Side-chain recognition between a nanobody and a DUF6894 domain

The target is a DUF6894 domain-containing protein from the Rhizobium/Agrobacterium group, and the binder is a 125-residue nanobody, numbered sequentially along its chain. All structures and binding outcomes described here are computational estimates, and none has been measured.

Target sequence: MIRLYFHIRQGDRLSKDPEGAEFNDLETARAEAVRSARELLSQRVLNGEEIDGQAFELTSEDGAVVDTVRFRDVLRLHEE

Starting nanobody: QVQLVESGGGSVQAGGSLRLSCAASGSVSSIKTLGWFRQAPGKEREGVAALNRDNGNTYYANSVKGRFTVSLDNAKNTVYLQMNSLKPEDTALYYCAANDFIPPSALNPAMYVYWGQGTQVTVSA

Folding the sequences together gives this model.
Amino acid sequence: MIRLYFHIRQGDRLSKDPEGAEFNDLETARAEAVRSARELLSQRVLNGEEIDGQAFELTSEDGAVVDTVRFRDVLRLHEE
Amino acid sequence: QVQLVESGGGSVQAGGSLRLSCAASGSVSSIKTLGWFRQAPGKEREGVAALNRDNGNTYYANSVKGRFTVSLDNAKNTVYLQMNSLKPEDTALYYCAANDFIPPSALNPAMYVYWGQGTQVTVSA
């Protein structure tokens, strides 16, 4: 079990997760981050809110960022 | 799509009690998590208490455990925060918040998409 903190980065602002959650491994935690990002984006789209510029910084107990999940990368977008 | 309205704030002396209410309206059947957050002047918004509507689990910040109780009246779509043994350090603008999913961290304010306007709680020494 590993404890990871789901901090949210937007530009220079970091919104810290005060609690964290326990996961069997990083792959499981990343899947949860992707799901949570999709849930957050879905609500912002429904409410007509801005949805760009955020990412999860999955952070270990020692303060190291072990993974970054950009919210925009959880969308399936066609690039021109 | 969900509106949240807080009430019950006010001024009280240290050691006193207050009960906050947060009435939810709109698409309330989709709500899975409700929480209370607070922001004191010059500080970041912090999680105080939260409730998982599906299983009834509650979550509390360490600074309020044993003093604050979160509860839900499903028939009224209203979440409450009973605040006992209040301290000057509890002085803040208190916000109700809600989600339509179960976040991995229930006290992380960044996980919440619906917010009320807040109600002021002032605790004098």

The starting design meets the target through CDR3. Binder residues Asp100 to Pro104 lie along a target helix bearing Glu32, Glu39, Leu40 and Gln43. Binder residues Ser105 to Asn108 follow an acidic target loop containing Asp17, Pro18 and Glu19, while Ala110 and Met111 rest against the target strand residues Phe6, Ile8 and Phe56. Each variant is made from, and compared with, the best design so far, called the parent.

1. Tyr59Arg/Asn99Ser changes a CDR2 tyrosine that grazes target Glu19 and a CDR3 asparagine with no steady contact. The predicted affinity improves on the parent's. Arg59 forms a salt bridge with Glu19, Ser99 remains unengaged, and binder Asp100 no longer sits near the like charge of target Glu39. Charge pairing is a plausible cause, although the substitutions are not tested separately. Both are carried forward.

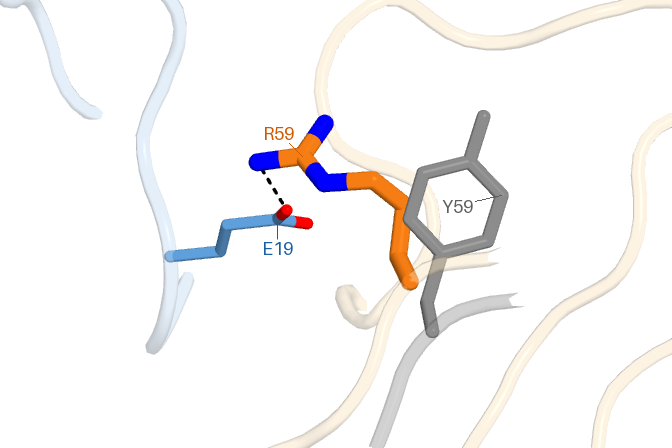
Tyr59Arg beside target Glu19, with the old side chain in gray, the new one in orange and the target's residues in blue. These views use one predicted model apiece and draw its polar contacts as dashes; the description keeps to bonds found in a majority of the models.

2. Pro104Trp replaces a proline that rests against target Phe6 and Glu32. Assessed against the target, the variant shows a large computed loss in affinity. It cannot be placed reliably, so its contacts are unknown. An indole may simply be too bulky for this space between helix and strand. Proline stays.

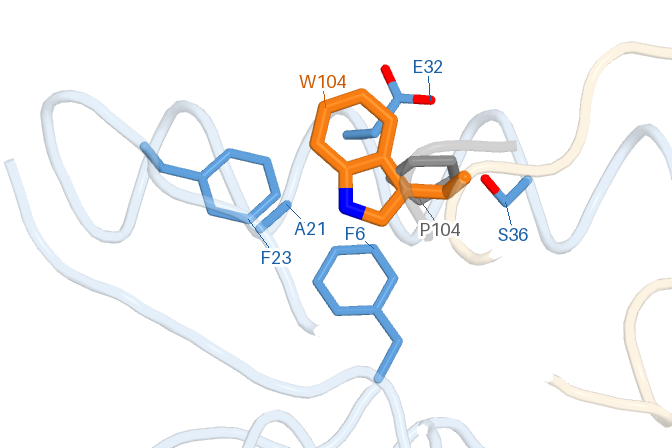
Pro104Trp with target Phe6, Phe23, Glu32 and Ser36.

3. Met111Thr alters the side chain lying against target Phe6 and Phe56. The substitution can be regarded as a downgrade to predicted binding. No dependable pose emerges. Threonine is short, branched and partly polar, and probably cannot reach the aromatic rings as methionine does. The parent is kept.

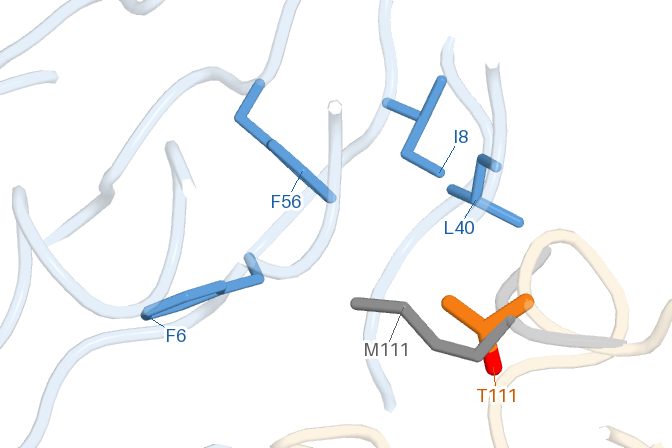
Met111Thr with target Phe6, Ile8, Leu40 and Phe56.

4. Ser105Ala removes a hydroxyl from a residue that hydrogen-bonds to target Asp17 and touches Gly20. The variant is predicted to bind far more avidly than the parent. Ala105 lies against Asp17, and its neighbors resettle: backbone hydrogen bonds to target Glu19 disappear, but binder Pro104 reaches target Ser36, Leu107 meets Pro18, and Asn108 bonds to the backbone of Ser15. The better seating apparently outweighs the lost hydrogen bonds. Ala105 enters the parent.

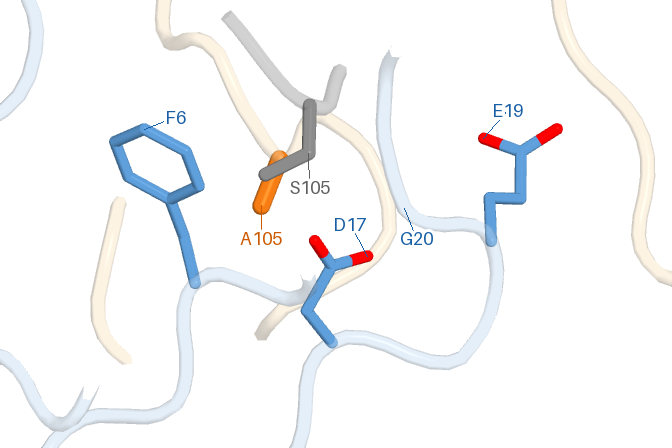
Ser105Ala with target Phe6, Asp17, Glu19 and Gly20.

5. Asn108Gln lengthens an amide that hydrogen-bonds to the target backbone at Phe6 and Ser15, bonds to the Ser15 side chain, and lies along Lys16 and Asp17. On this prediction, binding becomes much weaker. Gln108 keeps the hydrogen bonds but leaves Lys16 and Asp17, while binder Pro104 loses target Glu32 and Ser36. The extra methylene seems to preserve the bonds at the cost of displacing the loop. Asparagine is retained.

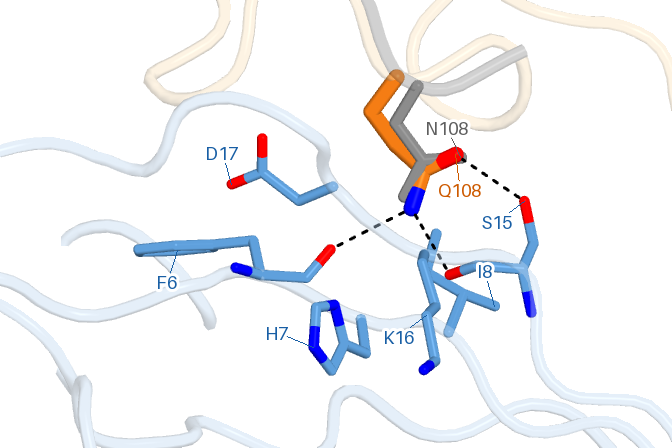
Asn108Gln with target Phe6, Ser15, Lys16 and Asp17.

6. Met111Leu exchanges a methionine, now touching target Ile8 and Phe56, for another nonpolar residue. What this produces in the model is much weaker binding, with no trustworthy pose. Since threonine also fares poorly, the site probably needs methionine's long, unbranched shape as well as its hydrophobicity. Methionine remains.

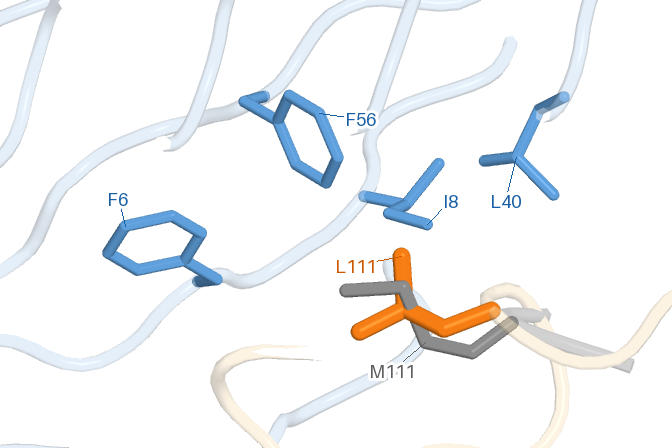
Met111Leu with target Phe6, Ile8, Leu40 and Phe56.

7. Pro104Leu replaces the ring that contacts target Phe6, Glu32 and Ser36. Computed affinity rises above that of the parent. Leu104 keeps these partners, adds Ala33 and makes a backbone hydrogen bond to Ser36. Nearby, binder Phe101 gains target Gln43 and Met111 gains Leu40. Leucine appears to fill the site more completely than proline without the bulk of tryptophan, and it is adopted.

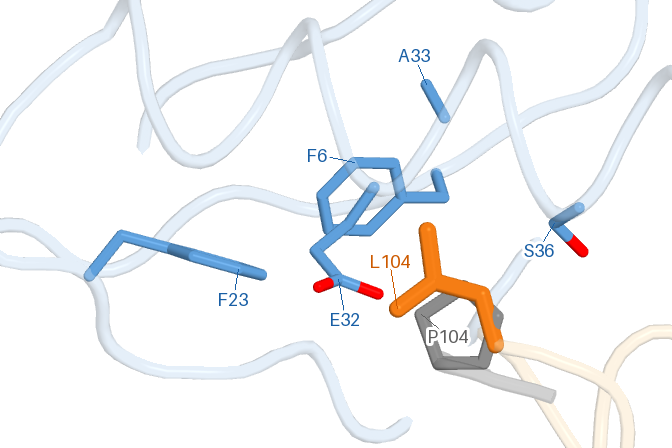
Pro104Leu with target Phe6, Glu32, Ala33 and Ser36.

8. Ile102Trp enlarges a residue that only brushes target Arg35 and Glu39. Against the target, the variant registers a predicted loss in affinity. Trp102 has just a glancing contact with Glu39, so its added surface finds no partner, but the contacts do not explain the decline itself. Isoleucine stays.

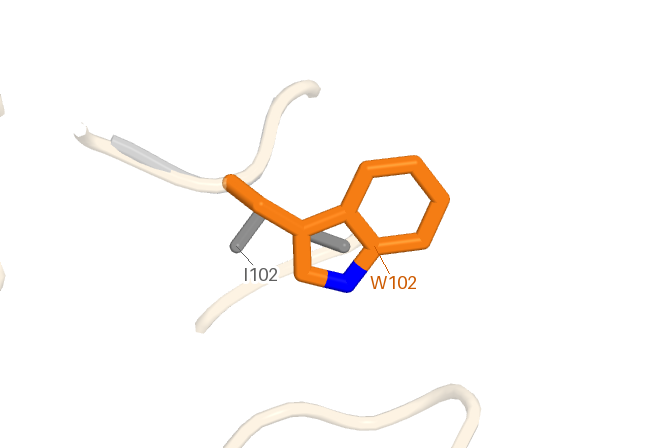
Ile102Trp, with no target residue close enough to be drawn.

9. Ala105Gly deletes the methyl group resting on target Asp17. This counts as a downgrade to modelled binding. Gly105 scarcely reaches Asp17, and a new contact between binder Leu107 and target Glu19 does not compensate. The methyl probably supplies both a close fit and some restraint on the backbone. Alanine is kept.

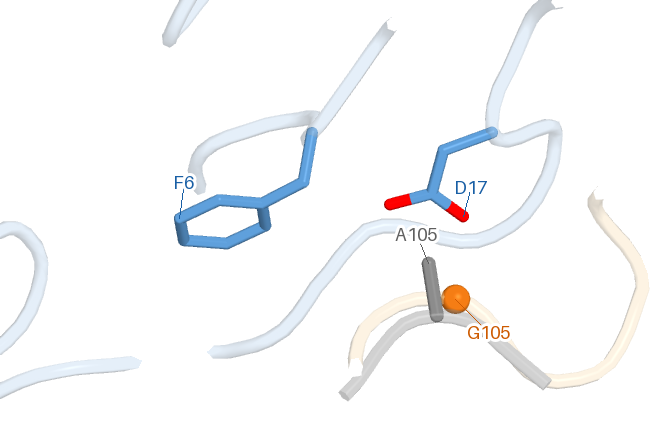
Ala105Gly with target Phe6 and Asp17.

10. Arg59Tyr/Ala105Phe changes the arginine paired with target Glu19 and the alanine against target Asp17. The variant is expected to bind far less avidly than the parent, and its placement is uncertain. Tyrosine cannot form the salt bridge, and a phenyl ring may crowd position 105, but the two effects cannot be separated. Neither substitution is kept.

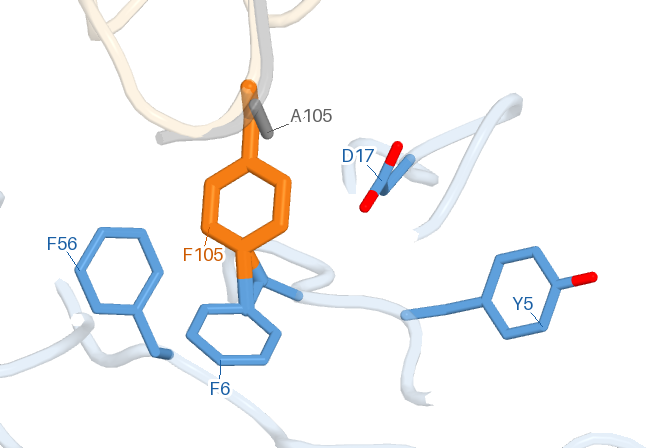
The Ala105Phe substitution with target Tyr5, Phe6, Asp17 and Phe56.

11. Ala110Leu enlarges a residue that touches target Ile8 and makes a backbone hydrogen bond to Ser15. By this estimate, binding would be much weaker. Leu110 contacts Ile8 and Ser15, but its backbone now bonds to target Arg44. Binder Asn108 loses target Lys16 and Asp17, and Asp100 loses its backbone bond to Gln43. The larger side chain seems to lever CDR3 out of position, and alanine stays.

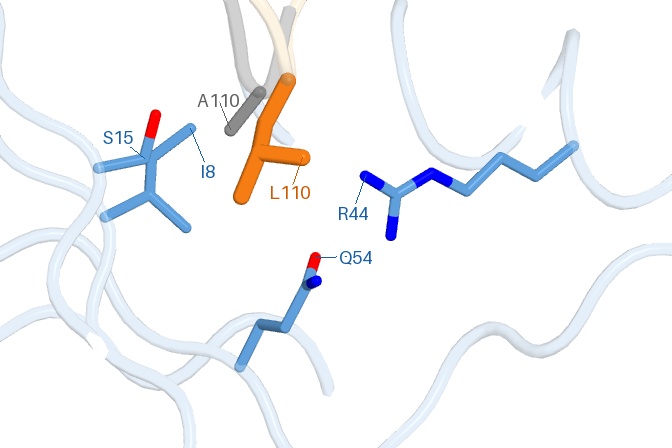
Ala110Leu with target Ile8, Ser15, Arg44 and Gln54.

12. Ser99Arg/Leu107Asn alters a serine in marginal contact with target Gln43 and a leucine lying against target Pro18. The predicted result is much weaker binding, without a reliable pose. Asparagine may be a poor partner for the proline ring, or arginine may be hard to accommodate; neither is tested alone. The parent is unchanged.

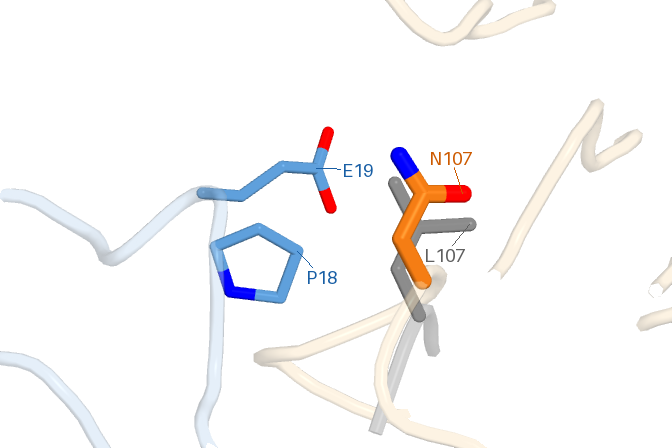
The Leu107Asn substitution with target Pro18 and Glu19.

13. Ala110Tyr/Met111Leu changes the alanine at target Ile8 and Ser15 together with the methionine at target Ile8, Leu40 and Phe56. Predicted affinity falls far below the parent's. Tyr110 spreads widely, hydrogen-bonding to target Gln10, Arg44 and Gln54, but Leu111 retains only Ile8, and binder hydrogen bonds to target Ser36, Gln43 and Asn47 vanish. Met111Leu was already unfavorable alone, so the tyrosine's own effect is unclear, though its new contacts do not rescue the pair. Both are discarded.

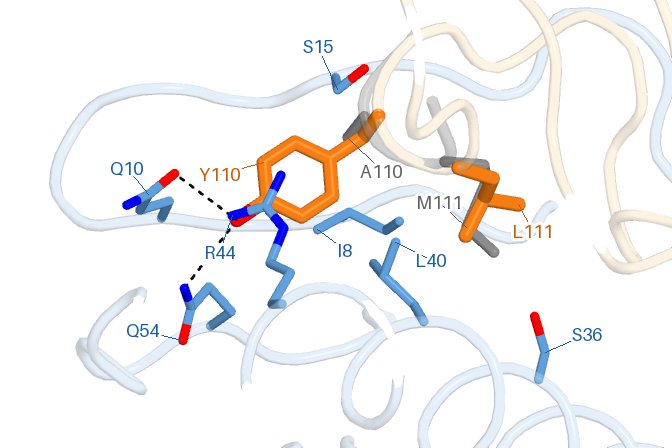
Ala110Tyr/Met111Leu with target Ile8, Gln10, Leu40, Arg44 and Gln54.

14. Asp100Leu replaces an acidic residue that lies against target Gln43 and bonds to it through the backbone. The variant shows a computed gain in affinity for the target. Leu100 preserves both interactions, and binder Ser99 now hydrogen-bonds to Gln43, although contacts with target Leu40 and the backbone bond to Ser36 lapse. A backbone bond needs no carboxylate, and shedding negative charge plausibly helps against this acidic target. Leu100 is carried forward.

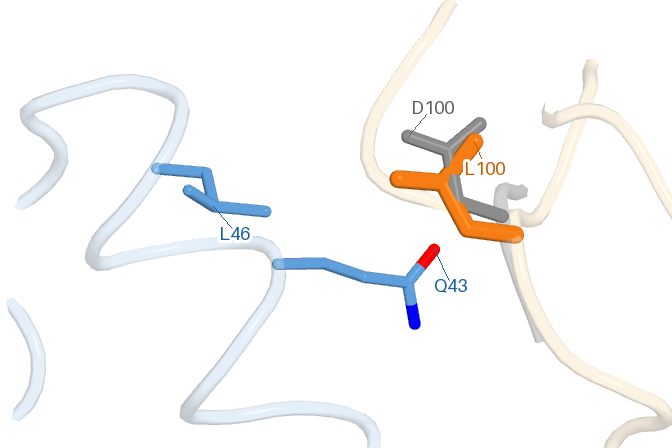
Asp100Leu with target Gln43 and Leu46.

15. Phe101Trp expands the ring lying across target Glu39 and Gln43. It is best seen as a large downgrade to predicted binding. Trp101 keeps both contacts and adds a hydrogen bond to target Ser42, so the contacts offer no explanation for the loss. Phenylalanine remains.

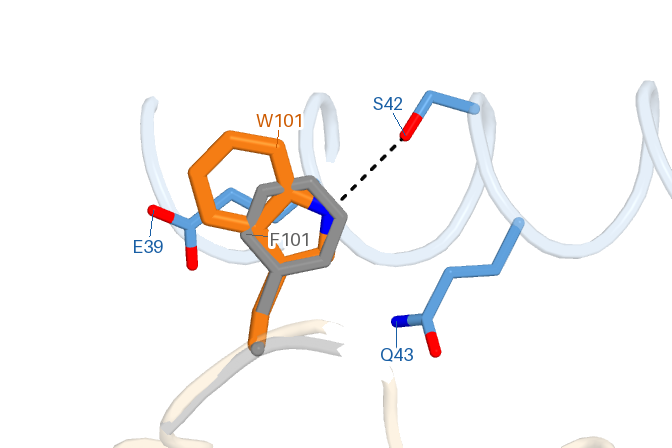
Phe101Trp with target Glu39, Ser42 and Gln43.

16. Leu104Lys puts a charge in place of the leucine touching target Phe6, Glu32 and Ser36. The variant is predicted to bind far less avidly than the parent. The pose shifts, and Lys104 lies against target Ala21, Phe23 and Glu32, without a salt bridge. Binder Ser99 and Phe101 both lose target Gln43. The site appears to prefer a nonpolar occupant despite the adjacent glutamate, and leucine is kept.

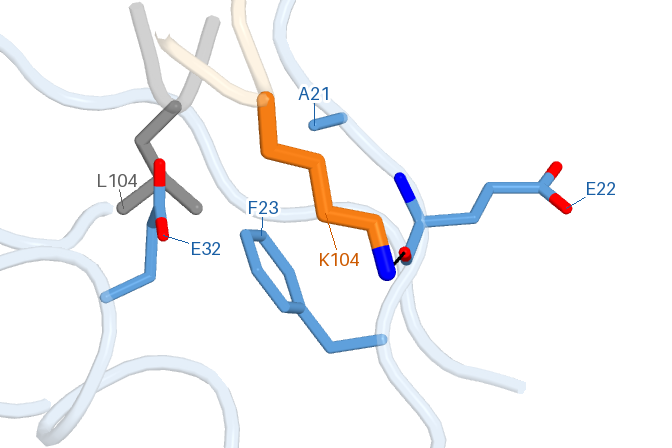
Leu104Lys with target Ala21, Glu22, Phe23 and Glu32, the old binder laid onto the new pose.

17. Leu104Met offers the same target residues, Phe6, Glu32 and Ser36, an unbranched nonpolar chain. On this prediction, binding weakens. Met104 reaches target Phe23 but gives up Ser36. The decline is milder than with lysine, suggesting that hydrophobicity meets part of the requirement and leucine's shape the rest. The parent stands.

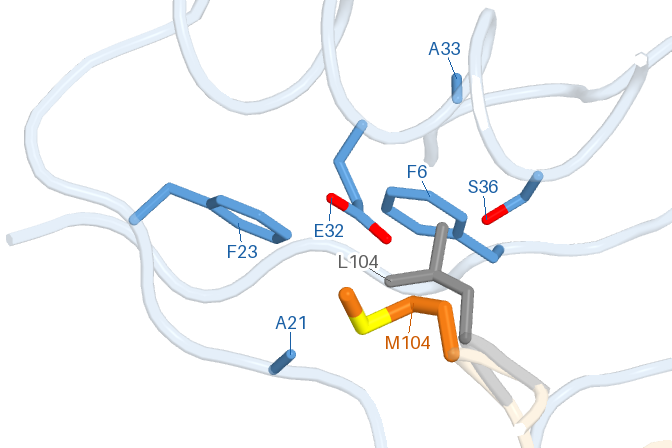
Leu104Met with target Phe6, Phe23, Glu32 and Ser36.

18. Leu104Asn sets an amide of roughly leucine's shape against target Phe6, Glu32 and Ser36. What follows in the model is much weaker binding. Asn104 touches Phe6 and Glu32, loses Ser36 and forms no hydrogen bond to the target. It probably pays for shedding water and receives little in return. Leucine is again retained.

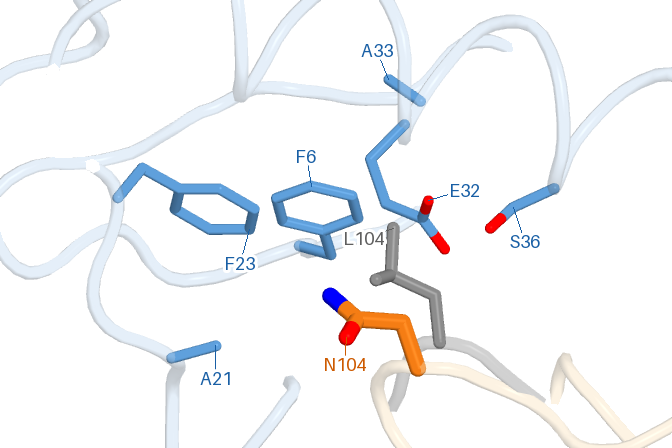
Leu104Asn with target Phe6, Phe23, Glu32 and Ser36.

19. Ser99Phe replaces the serine hydrogen-bonded to target Gln43. Computed affinity does not depart appreciably from the parent's. Phe99 lies against target Glu39, Leu40 and Gln43, while the hydrogen bond disappears and binder Val113 loses target Arg44. The gains and losses seem to cancel, and the parent keeps serine.

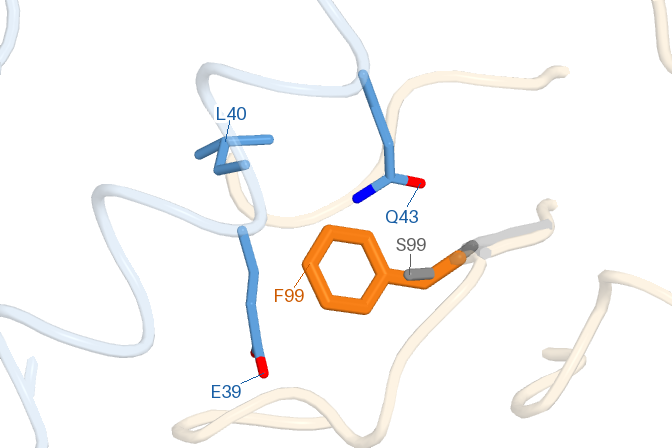
Ser99Phe with target Glu39, Leu40 and Gln43.

The best design overall is variant 14, which carries Tyr59Arg/Asn99Ser/Asp100Leu/Pro104Leu/Ser105Ala. Its interface is modelled with confidence, and it is predicted to bind far better than the starting design.

Final nanobody: QVQLVESGGGSVQAGGSLRLSCAASGSVSSIKTLGWFRQAPGKEREGVAALNRDNGNTRYANSVKGRFTVSLDNAKNTVYLQMNSLKPEDTALYYCAASLFIPLAALNPAMYVYWGQGTQVTVSA

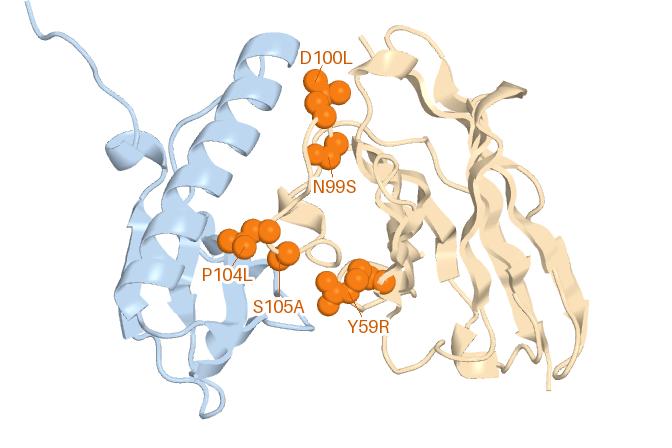
The whole final complex, with the target in pale blue, the binder in pale orange and the side chains that differ from the start as orange spheres.

For this target, the predictions favor a closely fitted CDR3 with mostly nonpolar side chains. Binder position 104 does best with leucine against target Phe6, Glu32 and Ser36, and position 111 with methionine against Ile8 and Phe56. Alanine suits position 105 beside target Asp17 and position 110 beside Ile8. Between them, the short amide of Asn108 anchors the loop to the target backbone at Phe6 and Ser15, with Leu107 covering Pro18. Along the target helix, the favored binder residues are an uncharged Leu100 at Gln43 and Phe101 across Glu39 and Gln43, while position 99 accepts serine or phenylalanine. Arginine at binder position 59 complements target Glu19, although its benefit is never isolated.

The predictions disfavor tryptophan at binder positions 101, 102 and 104, polar or charged residues at 104, serine or glycine at 105, a longer amide at 108, added bulk at 110 and branched residues at 111. An extra hydrogen bond or a wider contact is no assurance of better predicted binding, particularly when it unseats the rest of the loop.